User: The target is the bacterial cell division protein ZapB: MNGLSGMEKFSHLEDKIYLTIELVKKLREENERLEGEVSRLRTELSQAAAGDGGGEKVNELLGEREAIQAKVEAMLDALAEIDPEIAAAVAG
The starting binder is a nanobody: EVQLVESGGGLVQPGRSLTLSCAASGFTISTAIMGWYRQAPGKQRELVAAIIISVPVYADSVKGRFTISRDNAKNSIYLQMNSLRPEDTALYYCAAWKDLTSLDYWGQGTQVTVSS

A model of the two together, with the target as the first chain:
Amino acid sequence: MNGLSGMEKFSHLEDKIYLTIELVKKLREENERLEGEVSRLRTELSQAAAGDGGGEKVNELLGEREAIQAKVEAMLDALAEIDPEIAAAVAG
Amino acid sequence: EVQLVESGGGLVQPGRSLTLSCAASGFTISTAIMGWYRQAPGKQRELVAAIIISVPVYADSVKGRFTISRDNAKNSIYLQMNSLRPEDTALYYCAAWKDLTSLDYWGQGTQVTVSS
């Protein structure tokens, strides 16, 4: 039994739950940071008569925010399948 | 078939740096949870670092010394290990999963040995 297959999966689940909770919290922090950066860039664009480069950066950050939000929702759904009370507490 | 292939391990002196790579095939890593784990002889496997999208987490023992990153175009993740210590000696594994209920994928591991 030298592989990291099925036996590792069972012993690993508790660690994955802890990691998932930490990642959800960190993803929400990053989402807030990105919101701030988008707000800042939009203000700069408004003041500089809308340069092209700033608009591309805003679109990139909004795309990343959407991916983060989708993954947070998926991770919370997976937590809820295991323990609805933990998922609700993390969802806050 | 999903495969994770680690590379970059070796023997290095304390205080030096090393970069590990993990190339994935058979699935796209862009939204997966990807991580590095390590196991020293006689010890339990432990999380070193993990990343999802652009967001990393680190074990306390490696914070400030190690940096995880991903390159979606190469379908790979990396672990930059700086200021290496003898206690970092371990077999380092790349791991991936989509979520808590999905199948985990693991590489075969790459050995890192930090010794005078």
Where do they meet?

Expert: On a helical ZapB surface, where hydrophobic residues such as L19, L23, L27 and I68 lie among charged ones such as K16 and K71. All structures and binding outcomes here are computed, not measured. Numbering runs sequentially along each chain rather than following an antibody scheme.

User: In the binder, CDR1's I33 packs against target L23, and CDR2's I53 against target A67 and I68. What is expected of I33W with I53Y?

Expert: Binding is likely impaired relative to the start. The variant has no reliable pose. The larger rings may crowd the helices, but neither edit can be blamed alone.

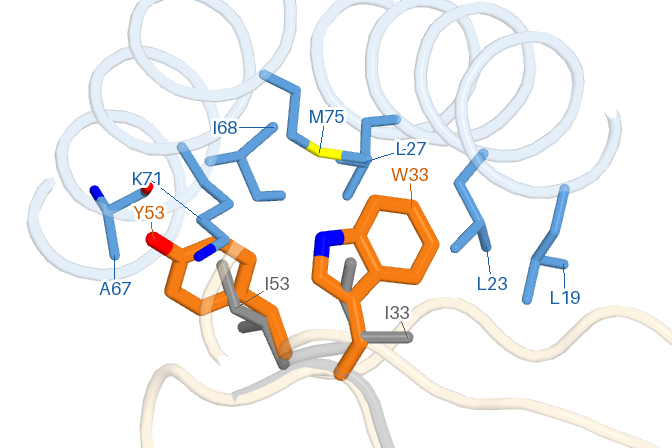
I33W and I53Y overlaid on the earlier pose near target L23, A67 and I68, with old side chains gray, new ones orange and target residues blue. Dashes in these pictures mark polar contacts in a single prediction; the description keeps to bonds found in a majority of the models.

User: I only have budget for improvements. Does D104N qualify? This CDR3 aspartate forms a salt bridge with target K16.

Expert: It doesn't; predicted binding goes down, and the pose is uncertain. Asparagine is similar in size but neutral, so the charge probably matters.

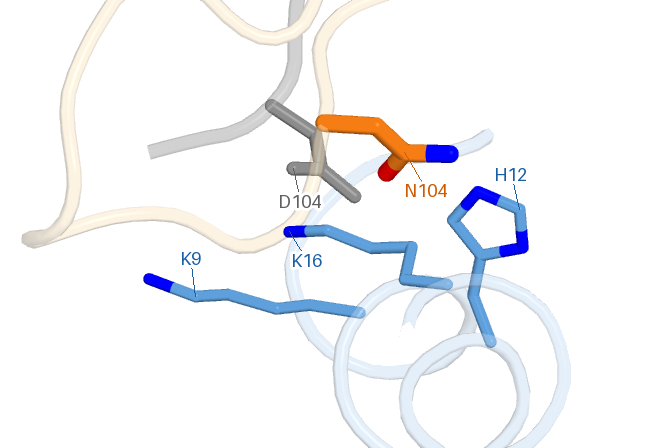
D104N overlaid on the earlier pose near target H12 and K16.

User: Summarise the consequence of I53G, which removes the side chain touching target A67 and I68.

Expert: Greatly reduced binding is predicted, with no dependable placement. Glycine probably gives up hydrophobic packing and loosens CDR2.

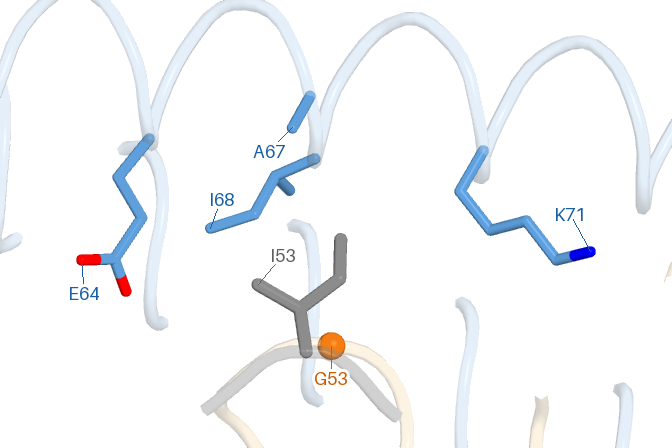
I53G overlaid on the earlier pose near target A67 and I68.

User: In CDR3, L100 sits among target K16, I17, A78, L79 and I82, while L103 grazes target K9. Would binding suffer with L100F and L103P?

Expert: Yes, it is expected to suffer badly. No trustworthy pose emerges. Phenylalanine may not fit the leucine's space, proline may distort the loop, or both.

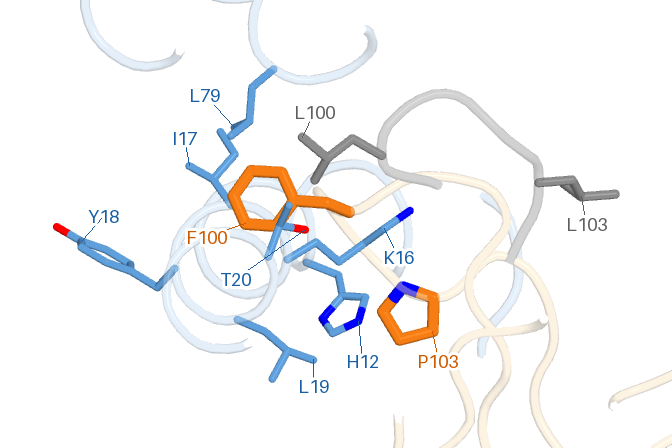
L100F and L103P overlaid on the earlier pose near target K16, I17 and L79.

User: Do I52Q and L100E together weaken or strengthen the grip? CDR2's I52 touches target L23, L27 and K71, and L100 is that same CDR3 leucine.

Expert: They weaken the predicted grip sharply, leaving the contacts unresolved. Burying polar or charged groups against hydrophobic surfaces is costly, which could apply to either edit.

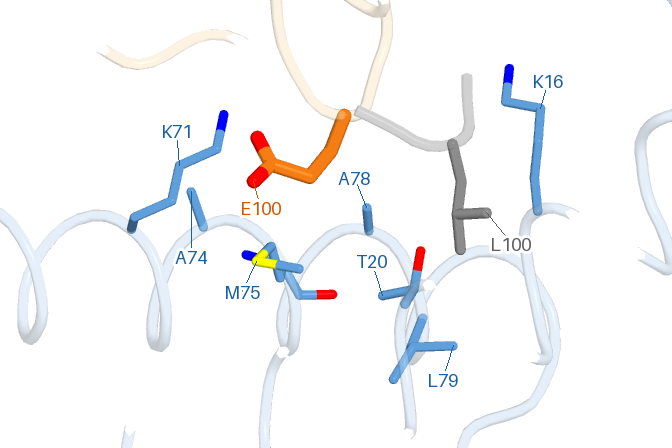
L100E overlaid on the earlier pose near target K16, A78 and L79.

User: Report the expected outcome of I33Y with W97Y. Binder I33 meets target L23, and CDR3's W97 lies against target K16 and L19.

Expert: Binding is likely impaired, and the placement is unclear. Tyrosine adds bulk at one position and offers a smaller ring at the other; either might spoil the fit.

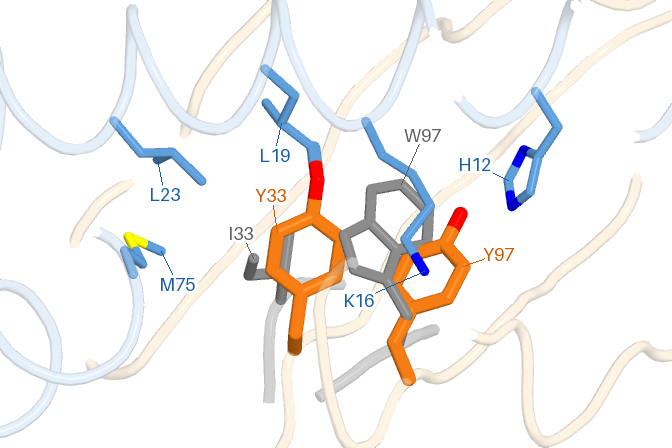
W97Y and I33Y with target K16, L19 and L23.

User: In CDR3, D99 rests on target A78, and S102 brushes target K9 and K16. Does D99I with S102A qualify as an improvement?

Expert: It doesn't; computed binding falls steeply. There is no reliable pose to explain why, though these polar side chains may help shape the loop.

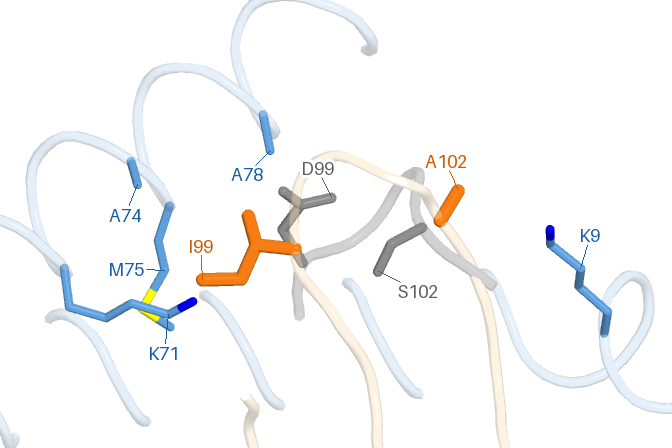
D99I and S102A overlaid on the earlier pose near target K9 and A78.

User: Summarise the effect of S54A in CDR2, where the serine hydrogen-bonds to target E64.

Expert: Reduced binding is predicted, so the start remains the best design so far. The pose is uncertain, but losing the hydroxyl plausibly costs a polar contact.

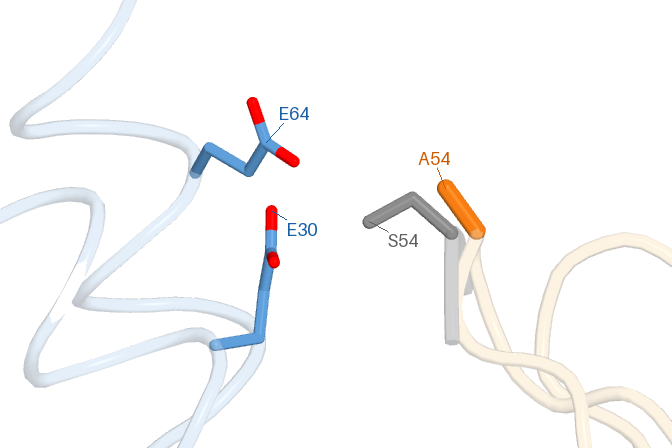
S54A with target E30 and E64.

User: CDR2's P56 only skims target K26. If P56R were made, would binding suffer?

Expert: No, predicted binding would actually improve, making this the best design so far. The arginine still hardly reaches K26. Elsewhere, binder T101 gains packing against target A78 and E81, while binder Y37 leaves target H12. The local contacts don't explain the gain; replacing proline may let the binder settle differently.

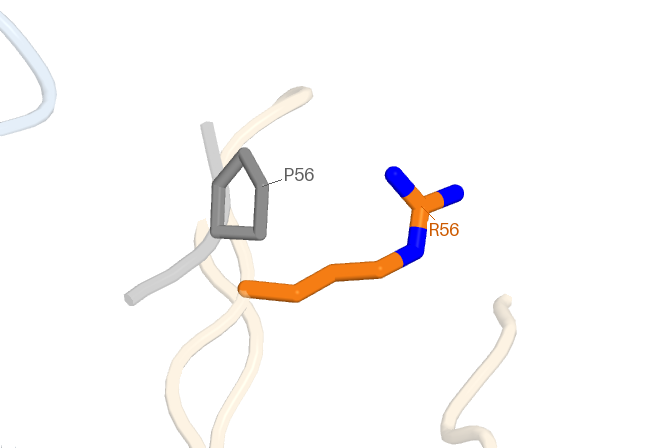
P56R, with no target residue close enough to draw.

User: With P56R kept, do S54M and L100N weaken or strengthen the grip? The serine bonds to target E64, and the leucine now touches target K16, I17, T20, L79 and I82.

Expert: They greatly weaken the modelled grip, and no convincing pose remains. Losing the hydroxyl, the leucine's hydrophobic packing or both could be responsible.

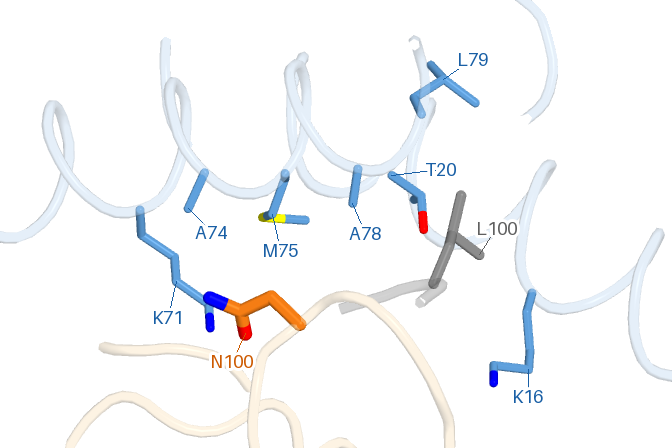
L100N overlaid on the earlier pose near target K16, T20 and L79.

User: Report the expected outcome of I52L with I53F. Binder I52 contacts target L23, L27 and K71, and binder I53 contacts target A67 and I68.

Expert: Binding is likely improved, and both edits join P56R in the best design so far. Both positions keep their partners, with L52 adding target M75 and F53 adding target L27 and K71. Fuller hydrophobic packing apparently outweighs losses such as binder S54's bond to target E64, although the edits' separate shares are unknown.

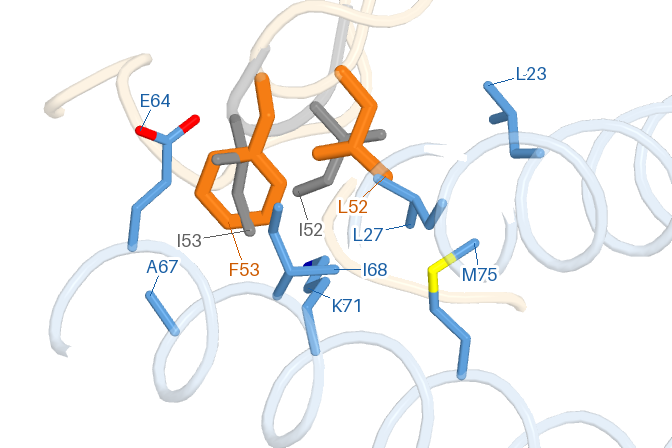
I52L and I53F with target L27, I68, K71 and M75.

User: CDR1's T31 makes a backbone hydrogen bond to target K71. Does T31Y earn a place in my budget?

Expert: It doesn't; predicted binding is about flat, so threonine stays. The bond survives, probably because it depends little on the side chain, while binder F53 loses touch with target L27.

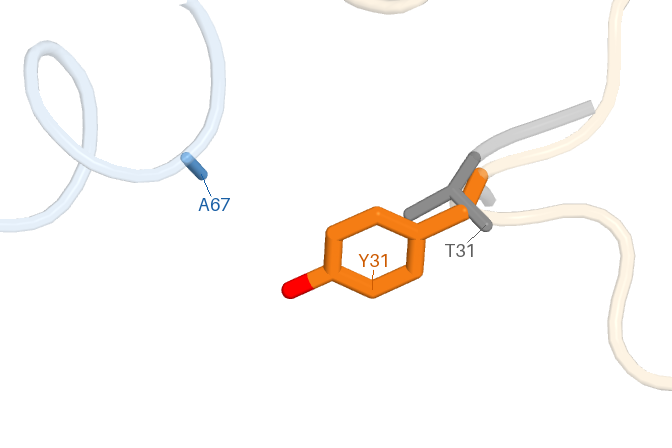
T31Y with target A67.

User: Summarise F53L with W97F. Binder F53 covers target L27, A67, I68 and K71, and binder W97 covers target K16 and L19.

Expert: Reduced binding is expected. L53 no longer reaches target A67, while F97 keeps the tryptophan's partners. Both replacements are smaller, so either may bury less surface.

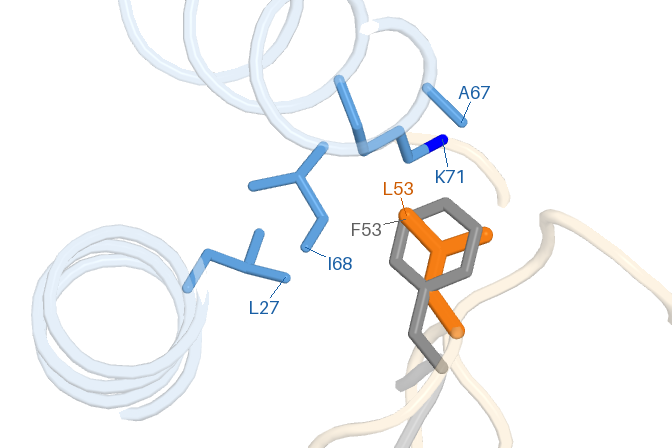
F53L with target L27, A67, I68 and K71.

User: Would binding suffer if F53A alone took the ring off that patch?

Expert: Yes, predicted binding would suffer severely. The alanine makes no lasting contact, and binder L52 loses target L27. This single edit suggests that the ring anchors CDR2, in keeping with the earlier glycine result.

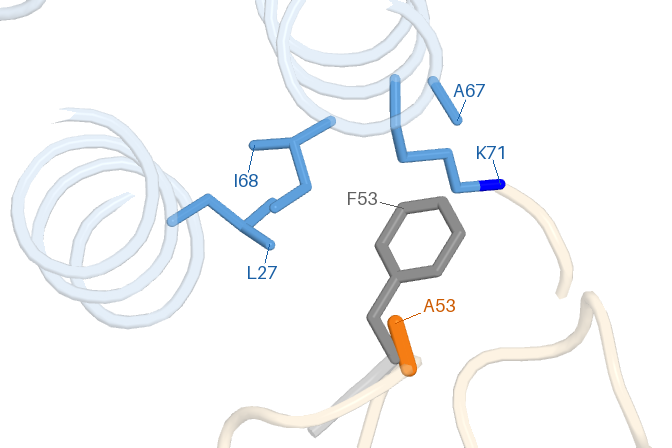
F53A with target L27, A67, I68 and K71.

User: Binder S102 just grazes target K16. Does S102V weaken or strengthen the grip?

Expert: It weakens the predicted grip. Valine makes no steady contact, but there was little to lose, so contacts explain this poorly. The loop may prefer a small polar residue here.

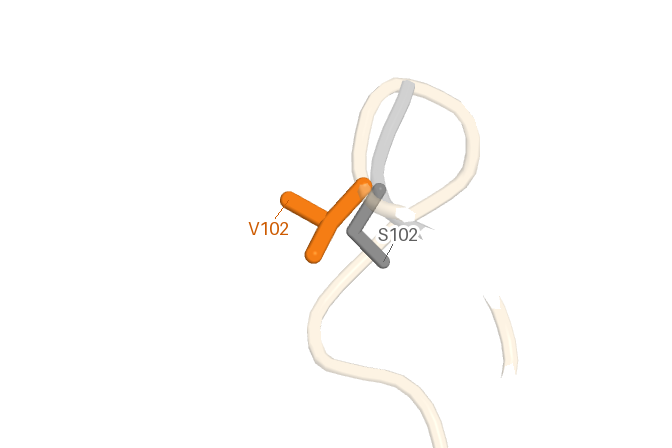
S102V, with no target residue near enough to show.

User: What is expected of V55M with D99Y? CDR2's V55 lies against target K26 and L27, and binder D99 against target A78.

Expert: Binding is likely much impaired. M55 adds target E30 and Y99 adds target A74, but binder L52 loses target L27 and binder L100 loses target T20. The added bulk may displace more valuable packing.

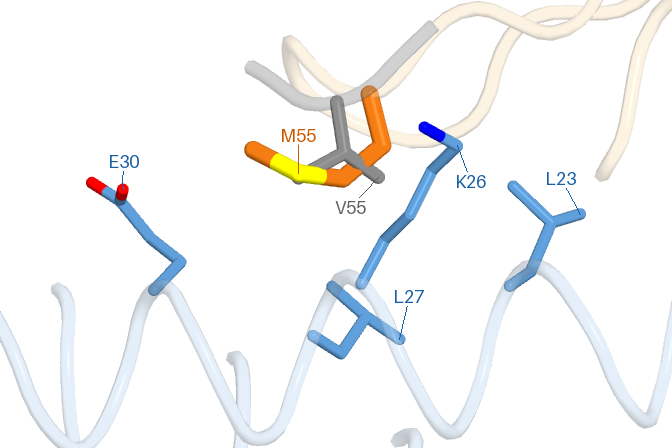
V55M with target K26, L27 and E30.

User: Does V55E with T101D qualify as an improvement? The valine touches target K26 and L27, and the CDR3 threonine touches target A78 and E81.

Expert: It doesn't; computed binding goes down. E55 keeps the valine's partners but sits near the like charge of target E30, while D101 loses target E81 and scarcely meets A78. Repulsion from the target's glutamates could undermine either edit.

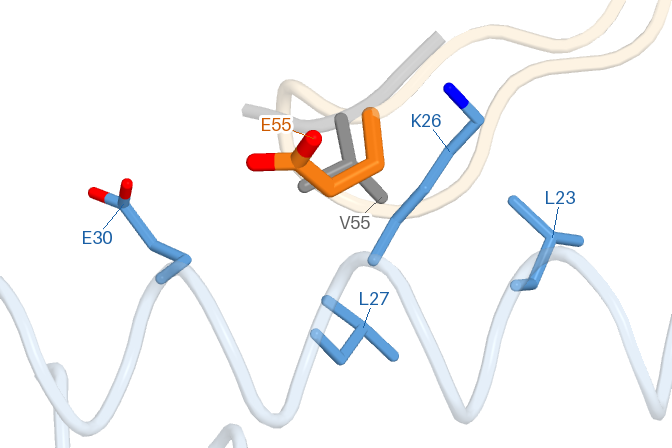
V55E with target K26, L27 and E30.

User: Which design is best overall?

Expert: The one carrying I52L, I53F and P56R: EVQLVESGGGLVQPGRSLTLSCAASGFTISTAIMGWYRQAPGKQRELVAAILFSVRVYADSVKGRFTISRDNAKNSIYLQMNSLRPEDTALYYCAAWKDLTSLDYWGQGTQVTVSS

It is predicted to bind far better than the start, with moderate confidence in the modelled interface.

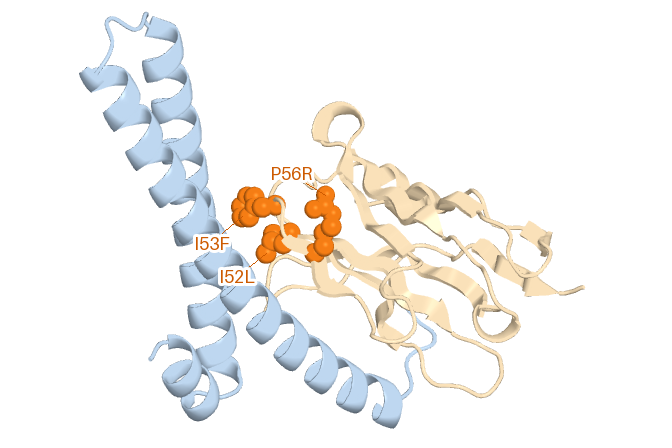
The final complex, with the target pale blue, the binder pale orange and side chains that differ from the start as orange spheres.

User: What does this target want from a binder?

Expert: The predictions favor well-fitted hydrophobic side chains in two regions. In CDR2, L52 and F53 cover target L23, L27, I68 and M75, with the clearest evidence supporting a large side chain at 53. In CDR3, L100 nestles against target I17, L79 and I82, and W97 against target K16 and L19, though neither was edited alone.

Around these, they favor a negative charge at binder 104 facing target K16, and serine at binder 54, which bonds to target E30 in the final model. Serine at binder 102 and arginine over proline at binder 56 are also preferred, for unclear reasons.

They disfavor shrinking binder 53 or neutralizing binder 104. Less certainly, because the edits came in pairs, they disfavor polar residues at binder 52 or 100, large rings at 33, extra bulk at 55 or 99, and acidic side chains near target E30 or E81.